The starting design was a 70-residue helical minibinder, modelled against a bacterial putative Se/S carrier protein-like domain-containing protein.

Target sequence: MTGKPDYLIALFNSVSHVIRAERILNGQGIPHKIVPVPKHISSDCGVCIRFLPEYRDQIIQKLEGKTEIIEIREL

Starting binder sequence: NDEEDFIEKIERIIRILIERYPDDRDKARRVIRKFLEELEEEGNEEIKRYKKRILRIFEKWILEGGDDDQ

A model of the two together, with the target as the first chain:
Amino acid sequence: MTGKPDYLIALFNSVSHVIRAERILNGQGIPHKIVPVPKHISSDCGVCIRFLPEYRDQIIQKLEGKTEIIEIREL
Amino acid sequence: NDEEDFIEKIERIIRILIERYPDDRDKARRVIRKFLEELEEEGNEEIKRYKKRILRIFEKWILEGGDDDQ
């Protein structure tokens, strides 16, 4: 199956931060999805935001000053 | 329908957290409870509007899940 992209995930401090981020990205029409944090990544939050790499800079820019991304990792 | 979209999002997040900690229901419960408390503390208008439904979802998945052998 060709064409399946490598996703990135944005990690946040809490589920509240994830919800805030999702609402911002949804309002901007930026494709994303709330997914579980992979088991090998330690998280007190348990959820993160998955997105295509082409939206990385837009996501960072739109969330700046509104909700902090802790880290962006490969899925 | 804005109410159903928000409630569905909350239920999906709760389900994700339960599945994230499949062998530690107490951990899932603590994470979900903290999540809901943080939303209330932030003054989230949607939490305030839909509090009864959200608490019922929480009770269904967290408190009653241990008694679901029916």
């Amino acid at each position: 199956m060709t064409g399946k992209p490598d996703y990135l995930i944005a990690l946040f401090n809490s589920v509240s931060h994830v919800i805030r981020a999702e609402r911002i990205l949804n309002g901007q029409g930026i494709p994303h999805k709330i997914v579980p944090v992979p088991k090998h990544i330690s998280s007190d939050c348990g959820v993160c935001i998955r997105f295509l790499p082409e939206y990385r800079d837009q996501i960072i820019q739109k969330l700046e000053g509104k909700t902090e991304i802790i880290e962006i990792r490969e899925l | 329908n804005d109410e159903e979209d928000f409630i569905e999002k909350i239920e999906r997040i709760i389900r994700i957290l339960i599945e994230r900690y499949p062998d530690d229901r107490d951990k899932a419960r603590r994470v979900i409870r903290k999540f809901l408390e943080e939303l209330e503390e932030e003054g989230n208008e949607e939490i305030k509007r839909y509090k009864k439904r959200i608490l019922r979802i929480f009770e269904k998945w967290i408190l009653e899940g241990g008694d679901d052998d029916q």

The binder's first helix lay across target Ile19, Ile34, Val35, Pro36 and Val47, while its second met the target helix carrying Val15, Ser16, Ile19 and Arg20. All structures and binding effects described here were predicted by computation, not measured. Each mutant was made from, and compared with, the best design so far, called the incumbent.

The first mutation changed binder glutamate 42, which formed a salt bridge from the second helix to target Arg20, to leucine. Predicted affinity was about the same, and glutamate stayed. Leucine only grazed target Arg20, while binder Glu38 gained a hydrogen bond to target Ser14, so the bridge was perhaps dispensable or compensated.

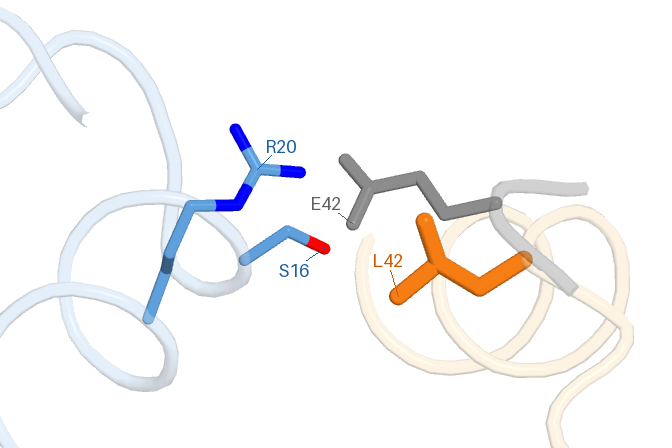
Glutamate 42 (gray) to leucine (orange) is shown with target Ser16 and Arg20 (blue). Each close-up shows one of several predicted models, with close polar atoms joined by dashes; the text follows the consensus of the predictions, so the two can differ.

Mutating glutamate 42 to lysine reversed the binder's charge in that same salt bridge. The calculation had no clear preference, and the incumbent stood. Lysine placed a positive charge near target Arg20 without evident cost, possibly because water screened the pair.

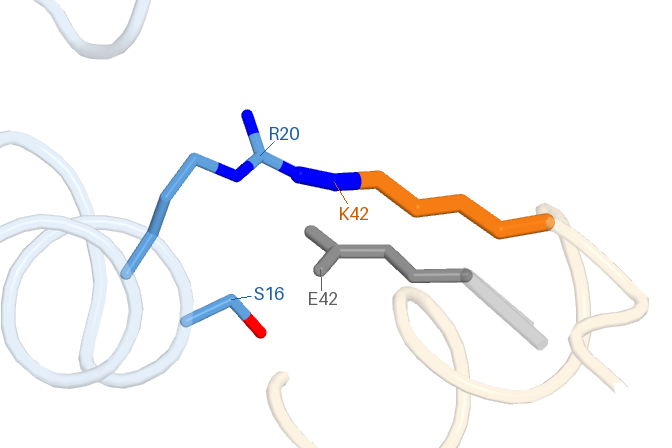
Glutamate 42 to lysine is shown with target Ser16 and Arg20.

In the binder's first helix, isoleucine 13, which rested against target Ile19 and Ile34, was changed to valine. The mutant performed comparably in silico and was set aside. Valine, one carbon smaller, kept only the Ile34 contact, which apparently sufficed.

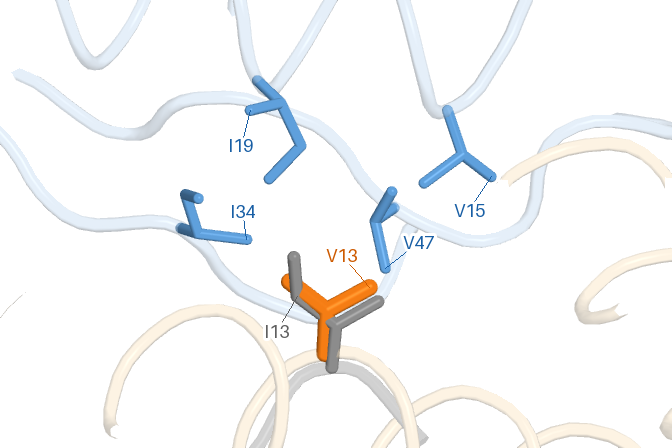
Isoleucine 13 to valine is shown with target Val15, Ile19, Ile34 and Val47.

Binder lysine 9, a first-helix residue that lay against target Ile19 and formed a salt bridge with Glu22, became threonine. This was expected neither to help nor to hurt and was not kept. Threonine touched and hydrogen-bonded to target Glu22, plausibly replacing one polar interaction with another.

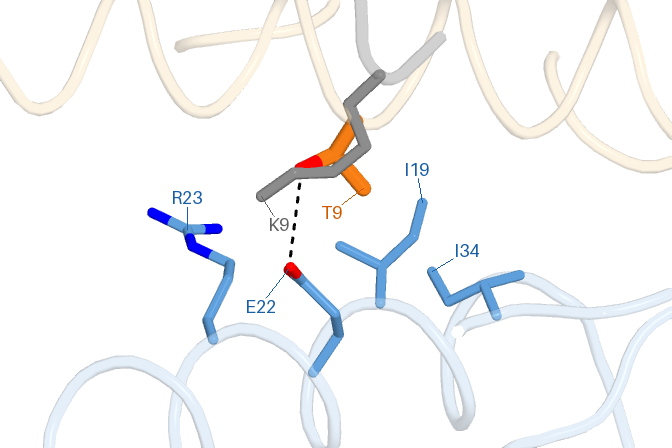
Lysine 9 to threonine is shown with target Ile19, Glu22, Arg23 and Ile34.

Valine 31 to asparagine altered a second-helix binder residue that brushed target loop residues Asp44 and Cys45. Predicted affinity was similar, so valine remained. Asparagine made no lasting target contact, but there had probably been little to lose.

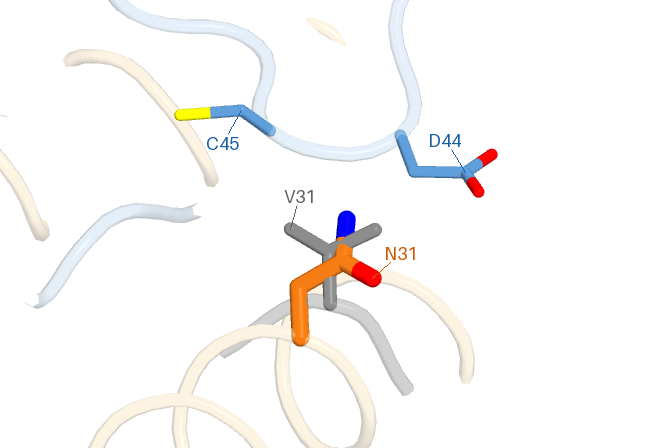
Valine 31 to asparagine is shown with target Asp44 and Cys45.

Binder glutamate 42, the partner of target Arg20, was next mutated to glutamine. The calculation treated this as neutral, leaving the incumbent in place. Glutamine lost the bridge and only skimmed target Ser16. With nonpolar, positive and neutral polar replacements all tolerated, charge here seemed unimportant.

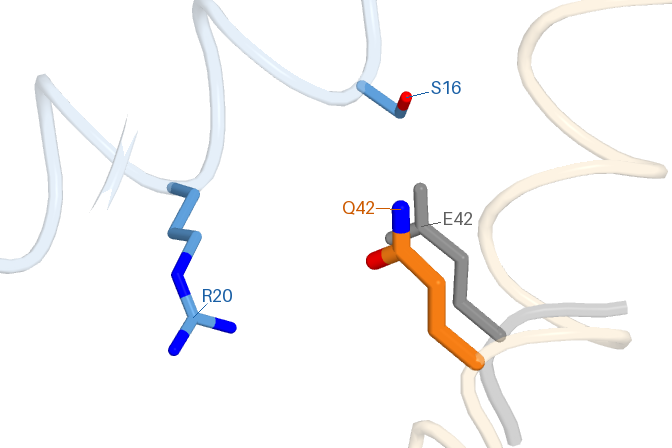
Glutamate 42 to glutamine is shown with target Ser16 and Arg20.

Leucine 39 to alanine shortened a side chain of the binder's second helix that leaned on target Ser16. Binding was predicted to be essentially unchanged, and leucine was retained. Alanine scarcely reached Ser16, suggesting that contact between leucine and this small polar residue had contributed little.

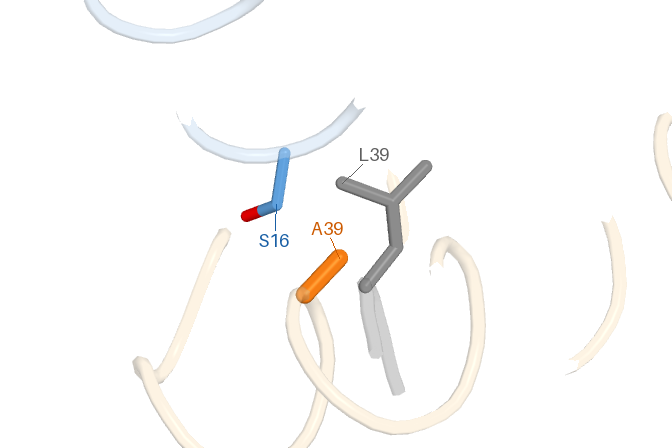
Leucine 39 to alanine is shown with target Ser16.

Lysine 9 to leucine revisited the binder residue that touched target Ile19 and paired with Glu22. Predicted affinity was higher, and this mutant became the incumbent. Leucine lay against Glu22 without a salt bridge. Because threonine had brought no gain, removing the charge was probably not enough; leucine's larger nonpolar surface or its preference for helices may have mattered.

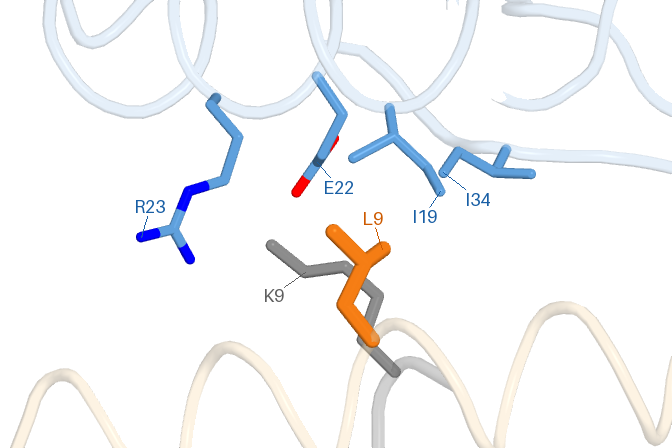
Lysine 9 to leucine is shown with target Ile19, Glu22, Arg23 and Ile34.

With Leu9 in place, glutamate 46 in the binder's third helix, salt-bridged to target Arg23, was mutated to valine. The mutant roughly matched the incumbent in silico and was dropped. Valine had no persistent target contact, although binder Phe6 now met target Ile19, perhaps offsetting the lost bridge.

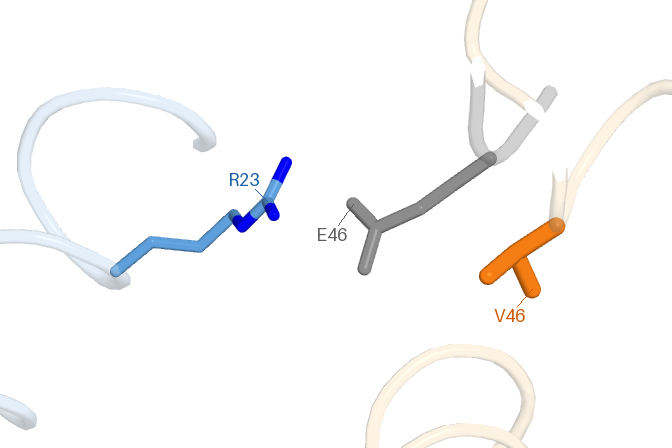
Glutamate 46 to valine is shown with target Arg23.

Binder arginine 33, a second-helix residue without a stable target contact, was changed to lysine. No appreciable effect on binding was predicted, and arginine stayed. Lysine likewise remained off the interface and preserved the charge, which likely explained the result.

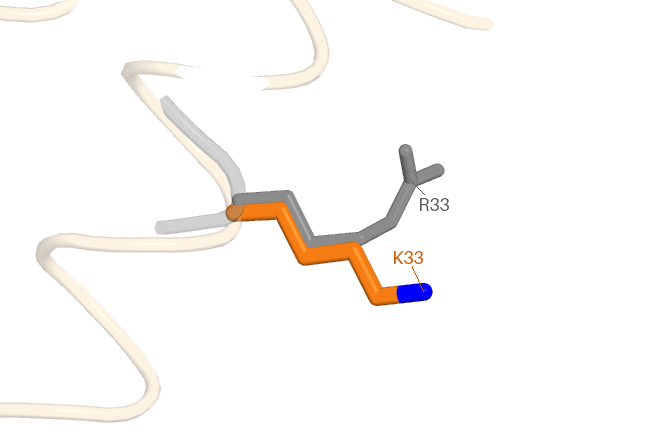
Arginine 33 to lysine is shown, with no target residue near enough to draw.

Isoleucine 16 to tryptophan enlarged a first-helix binder residue seated on target Ile34, Pro36 and Val47. The mutation was predicted to impair binding greatly and was rejected. Tryptophan touched the same residues plus Val35, but neighboring binder Leu17 exchanged its contact with target Val47 for one with Val15. The bulky ring may have disturbed the helix's close fit against the target strands, despite adding contacts.

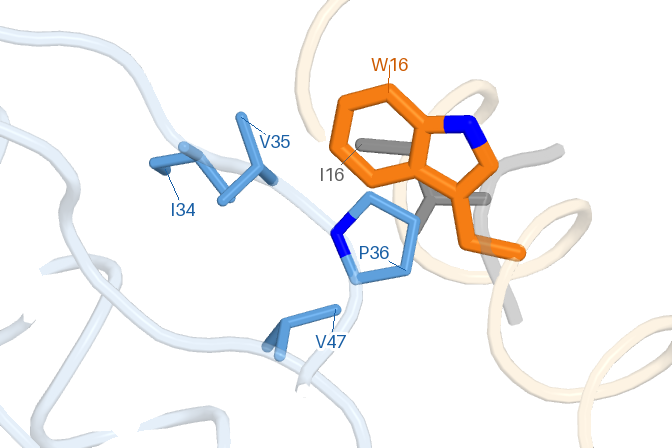
Isoleucine 16 to tryptophan is shown with target Ile34, Val35, Pro36 and Val47.

Phenylalanine 35 to alanine removed a ring from the binder's second helix that had contacted target Val15 and Ile19. The mutant outperformed the incumbent in silico and replaced it. Alanine sat against target Val15 and Ser16, while binder Val31 reached target Val15 and binder Leu9 took over from Ile13 in touching target Ile34. The small side chain may have let the helices settle closer, outweighing a lost salt bridge between binder Lys27 and target Asp44.

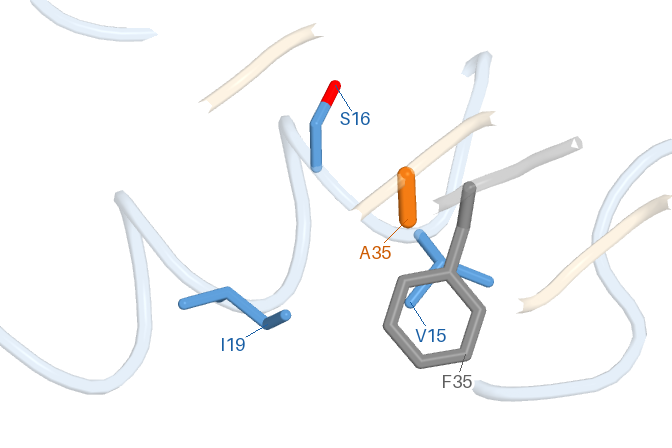
Phenylalanine 35 to alanine is shown with target Val15, Ser16 and Ile19.

In the binder carrying Leu9 and Ala35, aspartate 5, which lightly touched target Arg23 from the first helix, became glutamine. Predicted affinity hardly moved, and the mutation was not adopted. Glutamine made only glancing contact with target Arg23 and Asn26, consistent with a peripheral position.

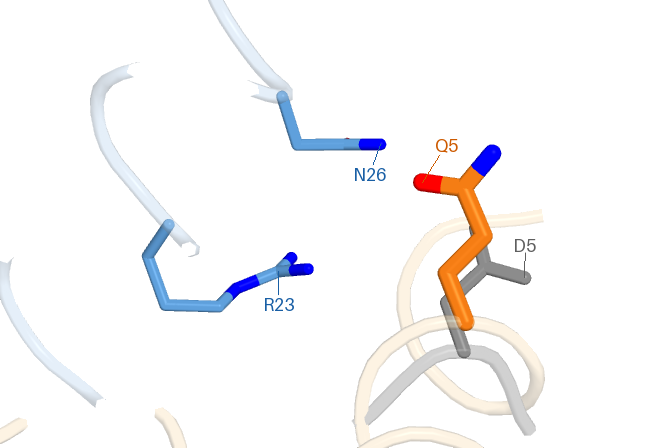
Aspartate 5 to glutamine is shown with target Arg23 and Asn26.

Binder alanine 35, lying against target Val15 and Ser16, was then mutated to valine. This was disfavored by the calculation, so alanine remained. Valine contacted only Val15; binder Val31 lost its own Val15 contact, and the hydrogen bond to target Ser16 passed from binder Glu38 to Glu42. As alanine had surpassed both phenylalanine and valine, space here appeared limited.

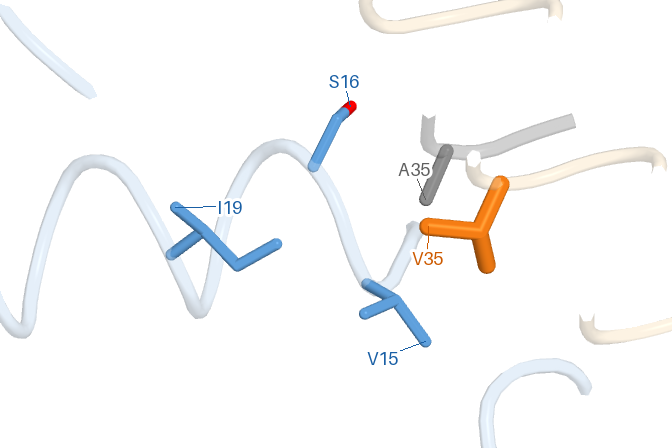
Alanine 35 to valine is shown with target Val15, Ser16 and Ile19.

Lysine 34 to glutamine neutralized a second-helix binder residue that had no regular target partner. The mutant was neither favored nor disfavored by the calculation and was not carried forward. Glutamine found no partner either, suggesting that this position lay outside the binding surface.

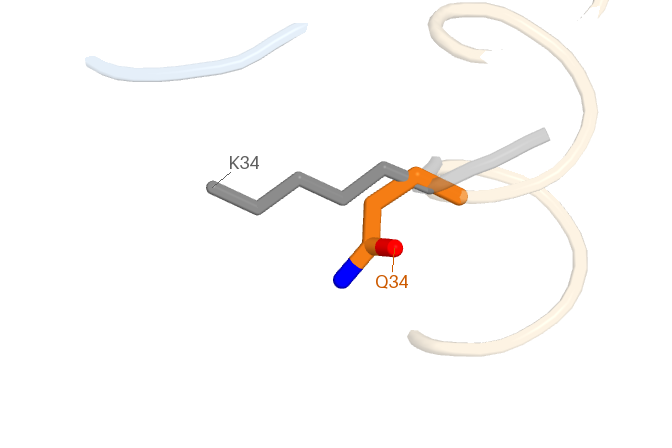
Lysine 34 to glutamine is shown, with no target residue near enough to draw.

Binder valine 31, by now resting on target Val15, was changed to leucine. The mutation was predicted to improve binding and entered the incumbent. Leucine instead contacted target Cys45, and binder Tyr21 gained contact with target Gly46. Since asparagine had been neutral in the starting design, a longer nonpolar reach toward this loop was a plausible cause, although the two mutations were tested in different backgrounds.

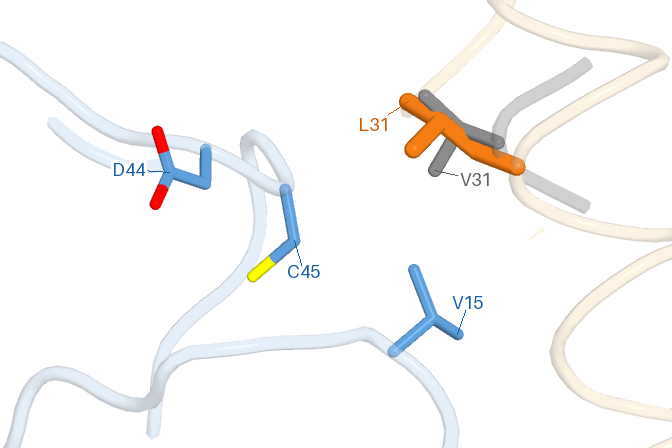
Valine 31 to leucine is shown with target Val15, Asp44 and Cys45.

The best design overall combined lysine 9 to leucine, phenylalanine 35 to alanine and valine 31 to leucine. It far outperformed the starting design in silico, and its interface was predicted with confidence.

Final binder sequence: NDEEDFIELIERIIRILIERYPDDRDKARRLIRKALEELEEEGNEEIKRYKKRILRIFEKWILEGGDDDQ

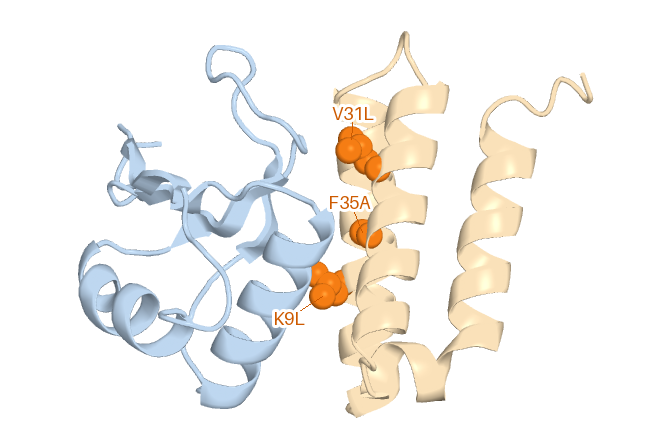
The final complex is shown with the target pale blue, the binder pale orange and the mutated side chains as orange spheres.

Against this target, the predictions favored a largely nonpolar face with side chains sized to fit. On the binder's first helix, this meant leucine at 9 against target Glu22, Arg23 and Ile34, and isoleucine at 16 on target Ile34, Val35, Pro36 and Val47, while position 13 accepted isoleucine or valine. On the second helix, it meant leucine at 31 reaching target Cys45 and a small alanine at 35 beside target Val15 and Ser16. Binder Phe6, Leu17 and Tyr21 added packing, and binder Arg20 and Glu38 hydrogen-bonded to the target's Val37 backbone and Ser16, respectively, but none of these was mutated, so their preferences remained untested. The salt bridges from binder Glu42 and Glu46 appeared individually dispensable. What the predictions argued against was excess bulk where the helices met the target: phenylalanine or valine at binder position 35 and, above all, tryptophan at 16.